# Fitting a minibinder to a pentapeptide repeat surface

A repetitive protein surface poses a particular problem of recognition. Leucines and alanines recur among asparagines, serines and backbone amides, so a partner has to cover nonpolar patches without leaving the polar groups beside them buried and unpaired. Here the site lay in the N-terminal loops of a pentapeptide repeat-containing protein from an unclassified Synechococcus, and the partner was an 87-residue minibinder.

Target, possibly one domain of the protein: ARLIGADLSRANLSQANLSGADLSEAKLSEANLSQANLSEADLSGANLSKANLSGANLSGADLSRADLRGANLRGAKLGGTNLKGANLWGAKLSPGWDQFADLKGAILPDGAIHP

Starting binder: MSAREYAERYWEVVRKILEAEGEFEVTFTTSRGETYTLRGKNGEHKGNQYAALLIKFVLKAKKAGFDEEALRRLEAEFLAELEELMR

Predicted complex (target, then binder):
Amino acid sequence: ARLIGADLSRANLSQANLSGADLSEAKLSEANLSQANLSEADLSGANLSKANLSGANLSGADLSRADLRGANLRGAKLGGTNLKGANLWGAKLSPGWDQFADLKGAILPDGAIHP
Amino acid sequence: MSAREYAERYWEVVRKILEAEGEFEVTFTTSRGETYTLRGKNGEHKGNQYAALLIKFVLKAKKAGFDEEALRRLEAEFLAELEELMR
Repeated sequence: ARLIGADLSRANLSQANLSGADLSEAKLSEANLSQANLSEADLSGANLSKANLSGANLSGADLSRADLRGANLRGAKLGGTNLKGANLWGAKLSPGWDQFADLKGAILPDGAIHP
Repeated sequence: MSAREYAERYWEVVRKILEAEGEFEVTFTTSRGETYTLRGKNGEHKGNQYAALLIKFVLKAKKAGFDEEALRRLEAEFLAELEELMR
């Protein structure tokens, strides 16, 4: 079994320091990651559907191809975040969220695909 | 005990903390034979910090390919941080 595919669904990790963690392909659906430090973490391909990421630090994180459907990202820091191919359908985000992230191919909160 | 087996034991500690219904008391033994007991409540800040530290350590150990010497260095760093949290 792969540890990087660890099942952390519904885990409460609010305010946790997970900076730099290799969480690629992790199962984090419905997890509470509010105010967590995920800076520079590898979350590529992770399932974060309906996760609470409010106020989380995702600066420099890799969220490429992650499932973020319905996730709460209000107040999250997204500077330098890789969101290529991520699915943000229905995600909740603060105004201006898209100014510093790489969104090529992402499904945006309204369902549109970013060029 | 191999590095892989130690990583699996630490993963079990993570699951005990995250799956606890309320208060938890979990005990583990390090690769050097030291025993630690973690007490807290699932979902509260300190319990979340314990879980996060353990998760980071286990993931780093896997990335190091379960090299025994690397594991010992990573475990020492993890334990130093853990002892700071336990204070």

All structures and changes in binding described here were predicted by computation, and none was observed experimentally. Each mutant was made from the baseline, the best design up to that point. All mutations were in the binder, and target residues are always identified as such.

## p.Gly43Thr and p.Lys62Tyr

The first mutant altered Gly43, a loop residue that grazed target Asn12, and Lys62, which lay against target Leu3 from helix 2. It scored below the baseline. Thr43 stayed marginal and Tyr62 reached target Ala1 as well as Leu3, but binder Leu18 lost its contact with target Ala11. That loss may have outweighed the gain, although neither mutation could be blamed individually.

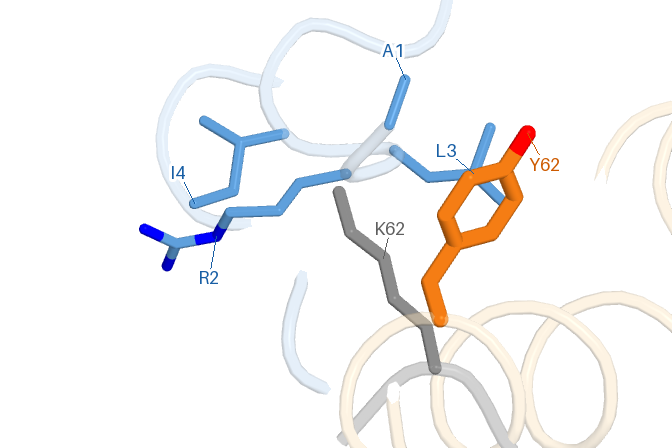
The p.Lys62Tyr site, with the old side chain in gray, the new one in orange and target Ala1 to Ile4 in blue. Here and below, any dashes link polar atoms that lie close in one sampled model; only those that persist from model to model count as bonds in the text.

## p.Gly43His and p.Ala52Ser

Gly43, at the edge of target Asn12, was next changed along with Ala52, whose methyl group on helix 2 met target Ala16 and Leu18. Predicted affinity was lower, and the binder could not be placed reliably. A hydroxyl may have been costly in that nonpolar contact, or the loop may have needed glycine's flexibility.

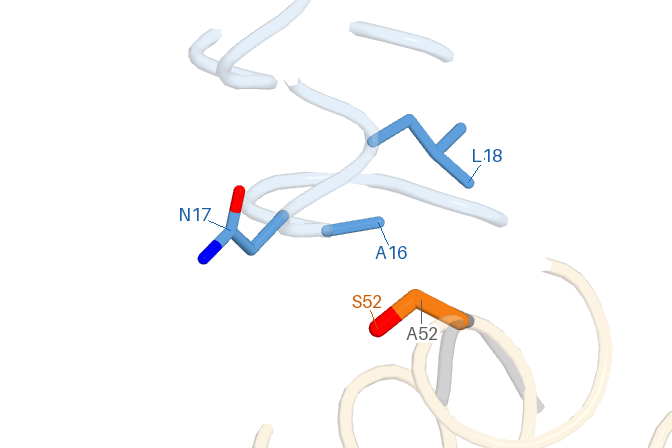
The p.Ala52Ser mutation beside target Ala16, Asn17 and Leu18.

## p.Lys56Phe

Lys56 of helix 2, which rested on target Leu18, became phenylalanine. By the model, this mutant was far less likely to bind. No dependable complex emerged to explain why. Lysine offers a slender, flexible hydrocarbon stem with a charged tip, and a rigid ring was probably a poor substitute even beside a leucine.

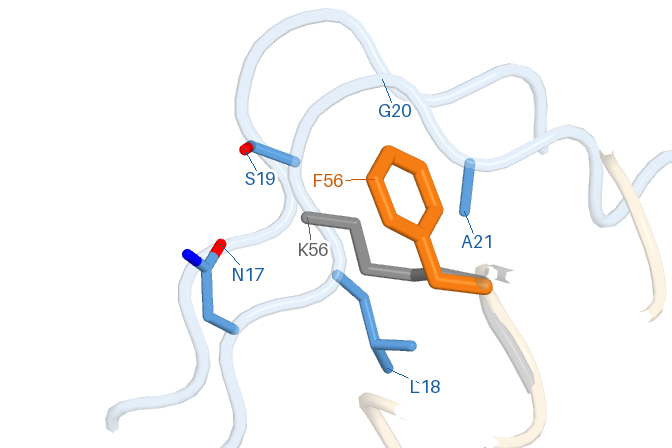
The p.Lys56Phe mutation with target Asn17 to Ala21.

## p.Arg15Gln and p.Ile55Gln

Glutamine replaced both Arg15, which brushed target Asp7 from helix 1, and Ile55, which sat against target Leu8 and Leu13 from helix 2. The mutant scored far below the baseline, and its position on the target was uncertain. Putting a polar amide against those leucines was the likelier cause, though the mutations were not tested separately.

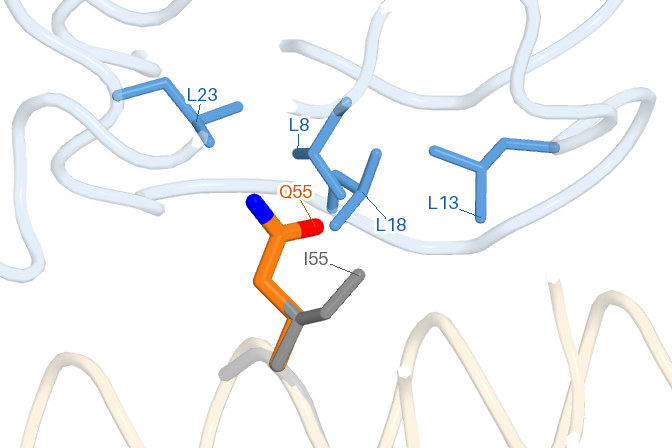
The p.Ile55Gln mutation, laid onto the earlier design's pose, among target Leu8, Leu13, Leu18 and Leu23.

## p.His45Leu and p.Ala52Ser

In helix 2, His45 touched and hydrogen-bonded to target Gln15, while Ala52 met target Ala16 and Leu18. Changing them to leucine and serine lowered predicted affinity. Leu45 still touched target Gln15, without the hydrogen bond, and Ser52 kept alanine's neighbors. Serine had now appeared in two unfavorable pairs, which suggested, without proving, a penalty for taking its hydroxyl out of water.

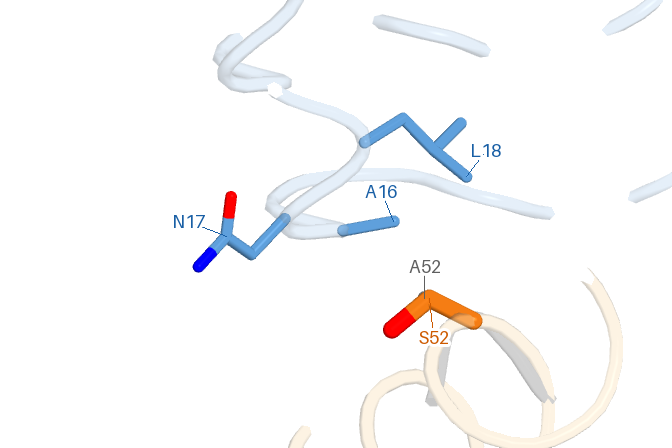
Target Ala16, Asn17 and Leu18 around the p.Ala52Ser mutation.

## p.His45Asn and p.Ala52Trp

The same positions, His45 at target Gln15 and Ala52 at target Ala16 and Leu18, received asparagine and tryptophan. Binding became much less likely, by the model, and no trustworthy arrangement was found. An indole probably could not fit where a methyl group had been, although Asn45 may have contributed.

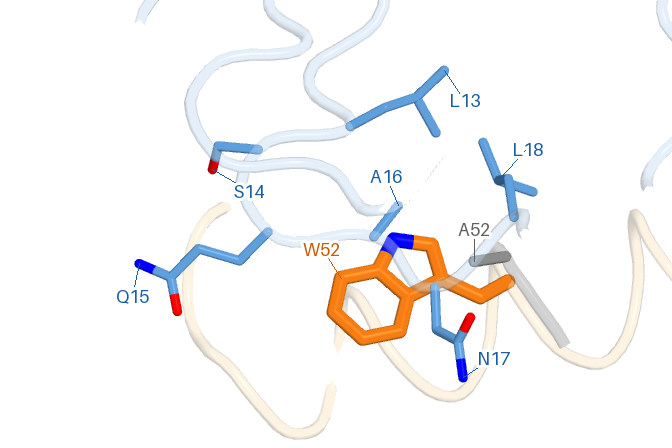
The p.Ala52Trp mutation with target Leu13 to Leu18.

## p.Gly43Tyr

Here Gly43, with its slight contact to target Asn12, was mutated alone. The result scored below the baseline. Tyr43 made only the same glancing contact, so the interface offered no explanation. The loop may have favored a backbone conformation accessible to glycine, which would also fit the threonine and histidine mutants.

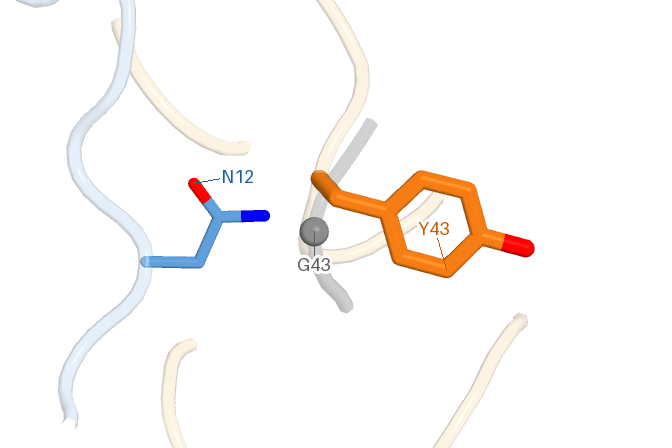
The p.Gly43Tyr mutation near target Asn12.

## p.Lys56Arg and p.Lys63Arg

Two lysines of helix 2 became arginines: Lys56, against target Leu18, and Lys63, just within reach of target Asp22. Predicted affinity fell. Arg56 kept the leucine contact and added a hydrogen bond to the backbone of target Asn17, while Arg63 remained peripheral. These contacts did not account for the decline, which came despite conserved charge and an extra bond.

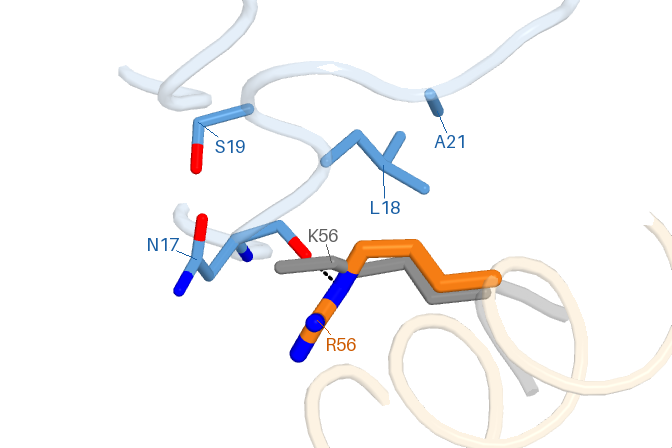
The p.Lys56Arg mutation with target Asn17, Leu18, Ser19 and Ala21.

## p.Lys62Trp

Tryptophan was introduced at Lys62, whose partner had been target Leu3. The mutant scored above the baseline and took its place. Trp62 spread over target Ala1, Leu3 and Ile4, and its broad ring plausibly buried more nonpolar surface. Tyrosine had extended this contact less far, and had been accompanied by a loop mutation.

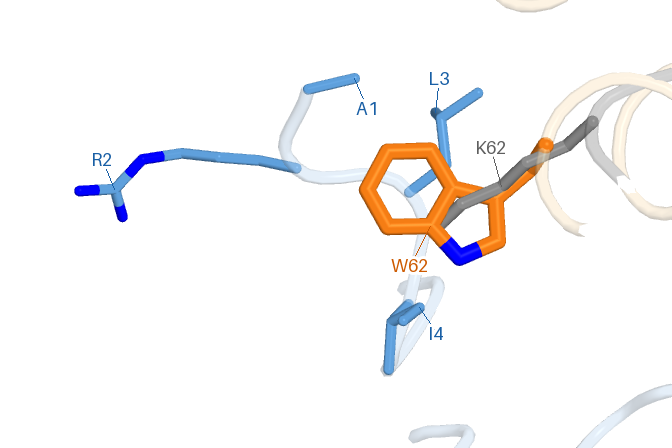
The p.Lys62Trp mutation beside target Ala1 to Ile4.

## p.Gln49Ser and p.Lys56Ser

In the Trp62 baseline, Gln49 of helix 2 touched target Ala16 and hydrogen-bonded to the backbone of target Gln15 and Asn17. Lys56 lay along target Leu18 and bonded to the backbone of target Ser19. With both shortened to serine, predicted affinity was far lower and the binding geometry was unresolved. Serine can form hydrogen bonds, but it presumably lacked the reach at one or both positions.

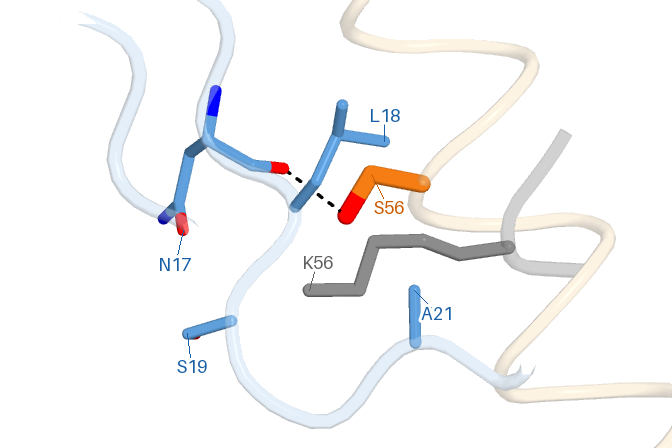
The p.Lys56Ser mutation with target Asn17, Leu18, Ser19 and Ala21.

## p.Gln49Thr and p.Trp62Val

Short, branched residues replaced Gln49, which engaged target Gln15 to Asn17, and Trp62, which covered target Ala1, Leu3 and Ile4. The model judged the mutant less likely to bind. Thr49 had no lasting contact with the target, and Val62 retained only target Leu3. Either loss could have mattered, as could the modest helix propensity of β-branched residues.

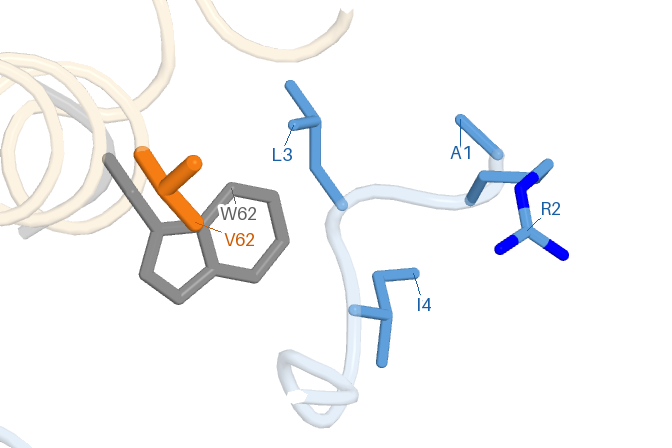
The p.Trp62Val mutation beside target Ala1 to Ile4.

## p.Leu18Ile and p.Asn48Phe

Binder Leu18, in helix 1, met target Ala11. Asn48, in helix 2, leaned on target Leu13 and hydrogen-bonded to both the backbone and side chain of target Ser14. With isoleucine and phenylalanine in their places, the design scored far below the baseline and had no reliable placement. Phenylalanine cannot supply asparagine's hydrogen bonds, which made it the stronger suspect, but Ile18 could not be excluded.

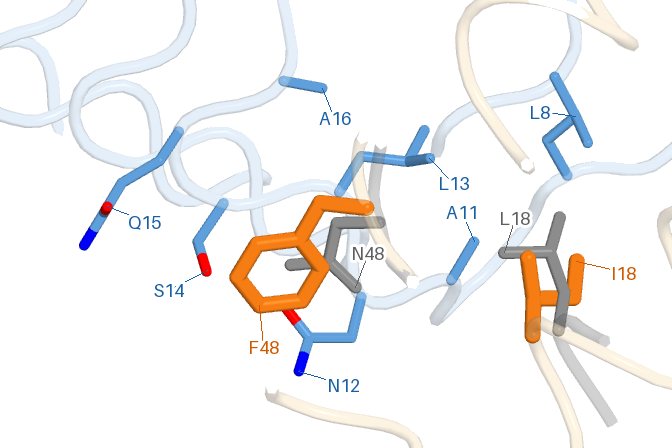
The p.Asn48Phe and p.Leu18Ile mutations with target Leu8 and Ala11 to Ala16.

## p.Ala52Phe and p.Trp62Tyr

This mutant changed Ala52, next to target Leu18, and Trp62, over target Ala1, Leu3 and Ile4. Its predicted affinity was much lower, and the model settled on no convincing complex. As with tryptophan at position 52, a large ring probably held helix 2 away from the surface. The share due to Tyr62 was unknown.

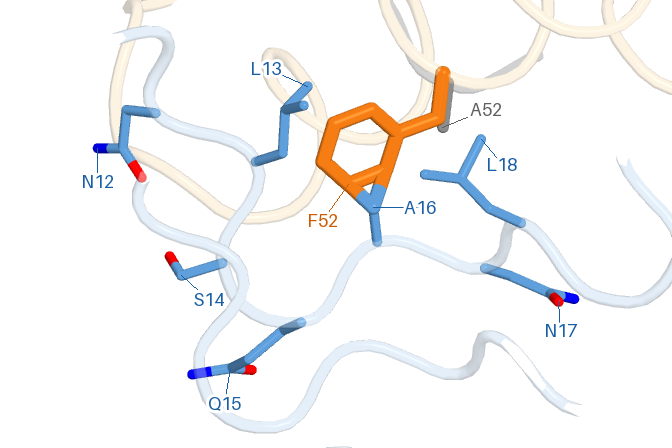
The p.Ala52Phe mutation with target Asn12 to Leu18.

## p.Trp62Lys and p.Leu71Phe

Trp62, in contact with target Ala1, Leu3 and Ile4, reverted to lysine, while Leu71 of helix 3, which had no persistent target contact, became phenylalanine. This mutant was more likely to bind, by the model, and became the baseline. Lys62 hydrogen-bonded to the backbone of target Ile4. In helix 1, Glu8 gained contact with target Ile4, and Trp11 shifted from target Leu3 to target Ile4 and Gly5.

Phe71 did not engage the target. It was nevertheless the only remaining difference from the starting binder, so the gain over that design belonged to it, perhaps through altered packing among the binder's helices. Whether tryptophan or lysine was preferable alongside Phe71 went untested.

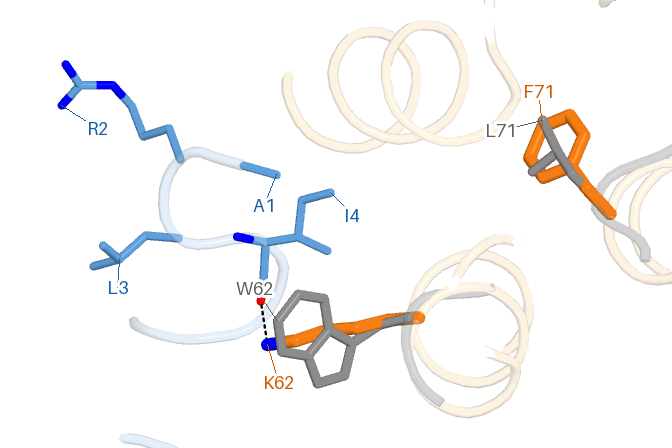
The p.Trp62Lys and p.Leu71Phe mutations, shown with target Ala1 to Ile4.

## p.His45Leu and p.Leu53Ala

In the Phe71 baseline, His45 only skimmed target Gln15, and Leu53 of helix 2 had no stable target partner. Replacing them with leucine and alanine raised predicted affinity, and both mutations were carried forward. Leu45 settled against target Gln15, while Ala53 stayed out of the interface. Lys56 gained contact with target Asn17 and lost its bond to the backbone of target Ser19.

Leu45 had earlier been part of a mutant that scored below its baseline, but there it came with Ser52 and removed a hydrogen bond. Here it may have added packing at little cost, although an indirect effect of Ala53 was also possible.

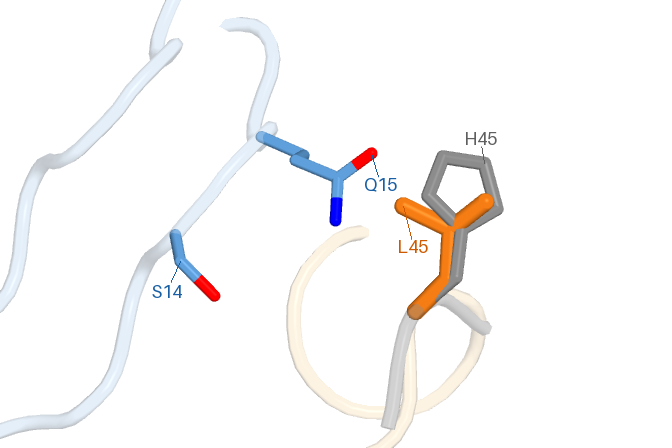
The p.His45Leu mutation beside target Ser14 and Gln15.

## p.Val58Leu

Val58, which abutted target Leu3 from helix 2, was enlarged by one carbon to leucine. The mutant scored far below the baseline. Leu58 made no sustained contact with the target, although binder Leu59 gained one with target Leu23. The position apparently depended on valine's compact shape, for which similar hydrophobicity was no substitute.

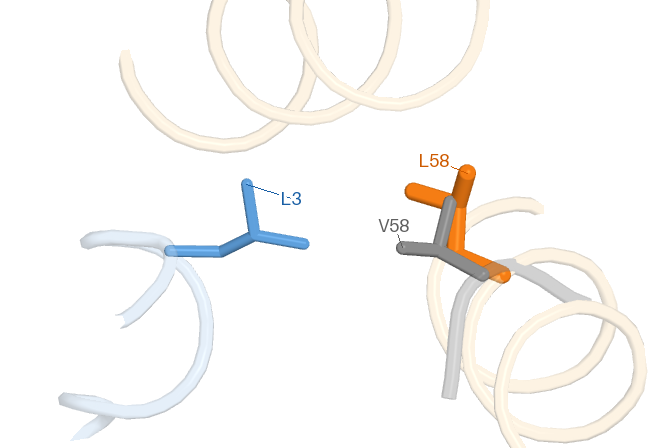
The p.Val58Leu mutation with target Leu3.

## The design carrying p.His45Leu, p.Leu53Ala and p.Leu71Phe

The best design overall carried these three mutations. It scored far above the starting binder, and its interface was predicted with confidence.

Final binder: MSAREYAERYWEVVRKILEAEGEFEVTFTTSRGETYTLRGKNGELKGNQYAAALIKFVLKAKKAGFDEEAFRRLEAEFLAELEELMR

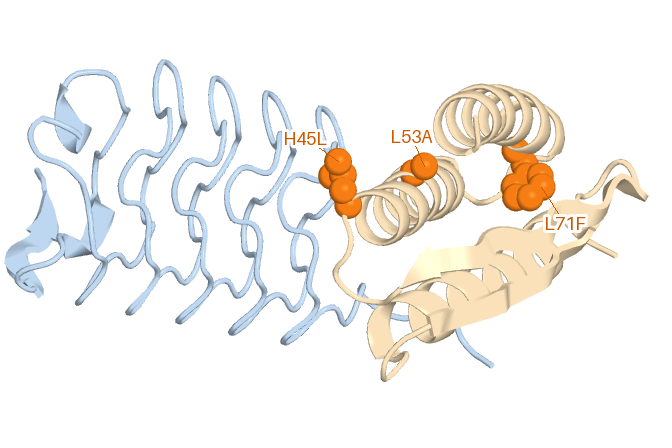
The whole final complex, with the target in pale blue, the binder in pale orange and the side chains that differ from the start as orange spheres.

## What the predictions favored

The predictions favored a helix laid closely along the target's repeating leucines. At its center, Ala52 met target Leu18, Ile55 met target Leu8, Leu13 and Leu18, and Val58 met target Leu3. These positions appeared to need a very small side chain at 52, a nonpolar one at 55 and a compact one at 58. Around them, Trp11 covered target Leu3, Ala6 and Leu8, binder Leu18 met target Ala11, Leu59 met target Ala6, and Phe66 met target Leu3.

Polar side chains of suitable reach bordered this strip. Asn48 hydrogen-bonded to target Ser14, Lys56 lay along target Leu18 and Ala21 while bonding to the backbone of target Asn17, and Lys63 formed a salt bridge with target Asp42. Gln49 also seemed worth keeping, though it was not among the final contacts. There was more latitude at the ends of the helix, where position 62 accepted lysine or tryptophan and position 45 could take leucine, and Phe71 showed that a predicted gain could arise outside the interface.

The changes to avoid, several of them tested only in pairs, were rings at 48, 52 or 56, polar groups at 52 or 55, shorter residues at 49 or 56, arginines at 56 and 63 together, leucine at 58, and replacement of Gly43.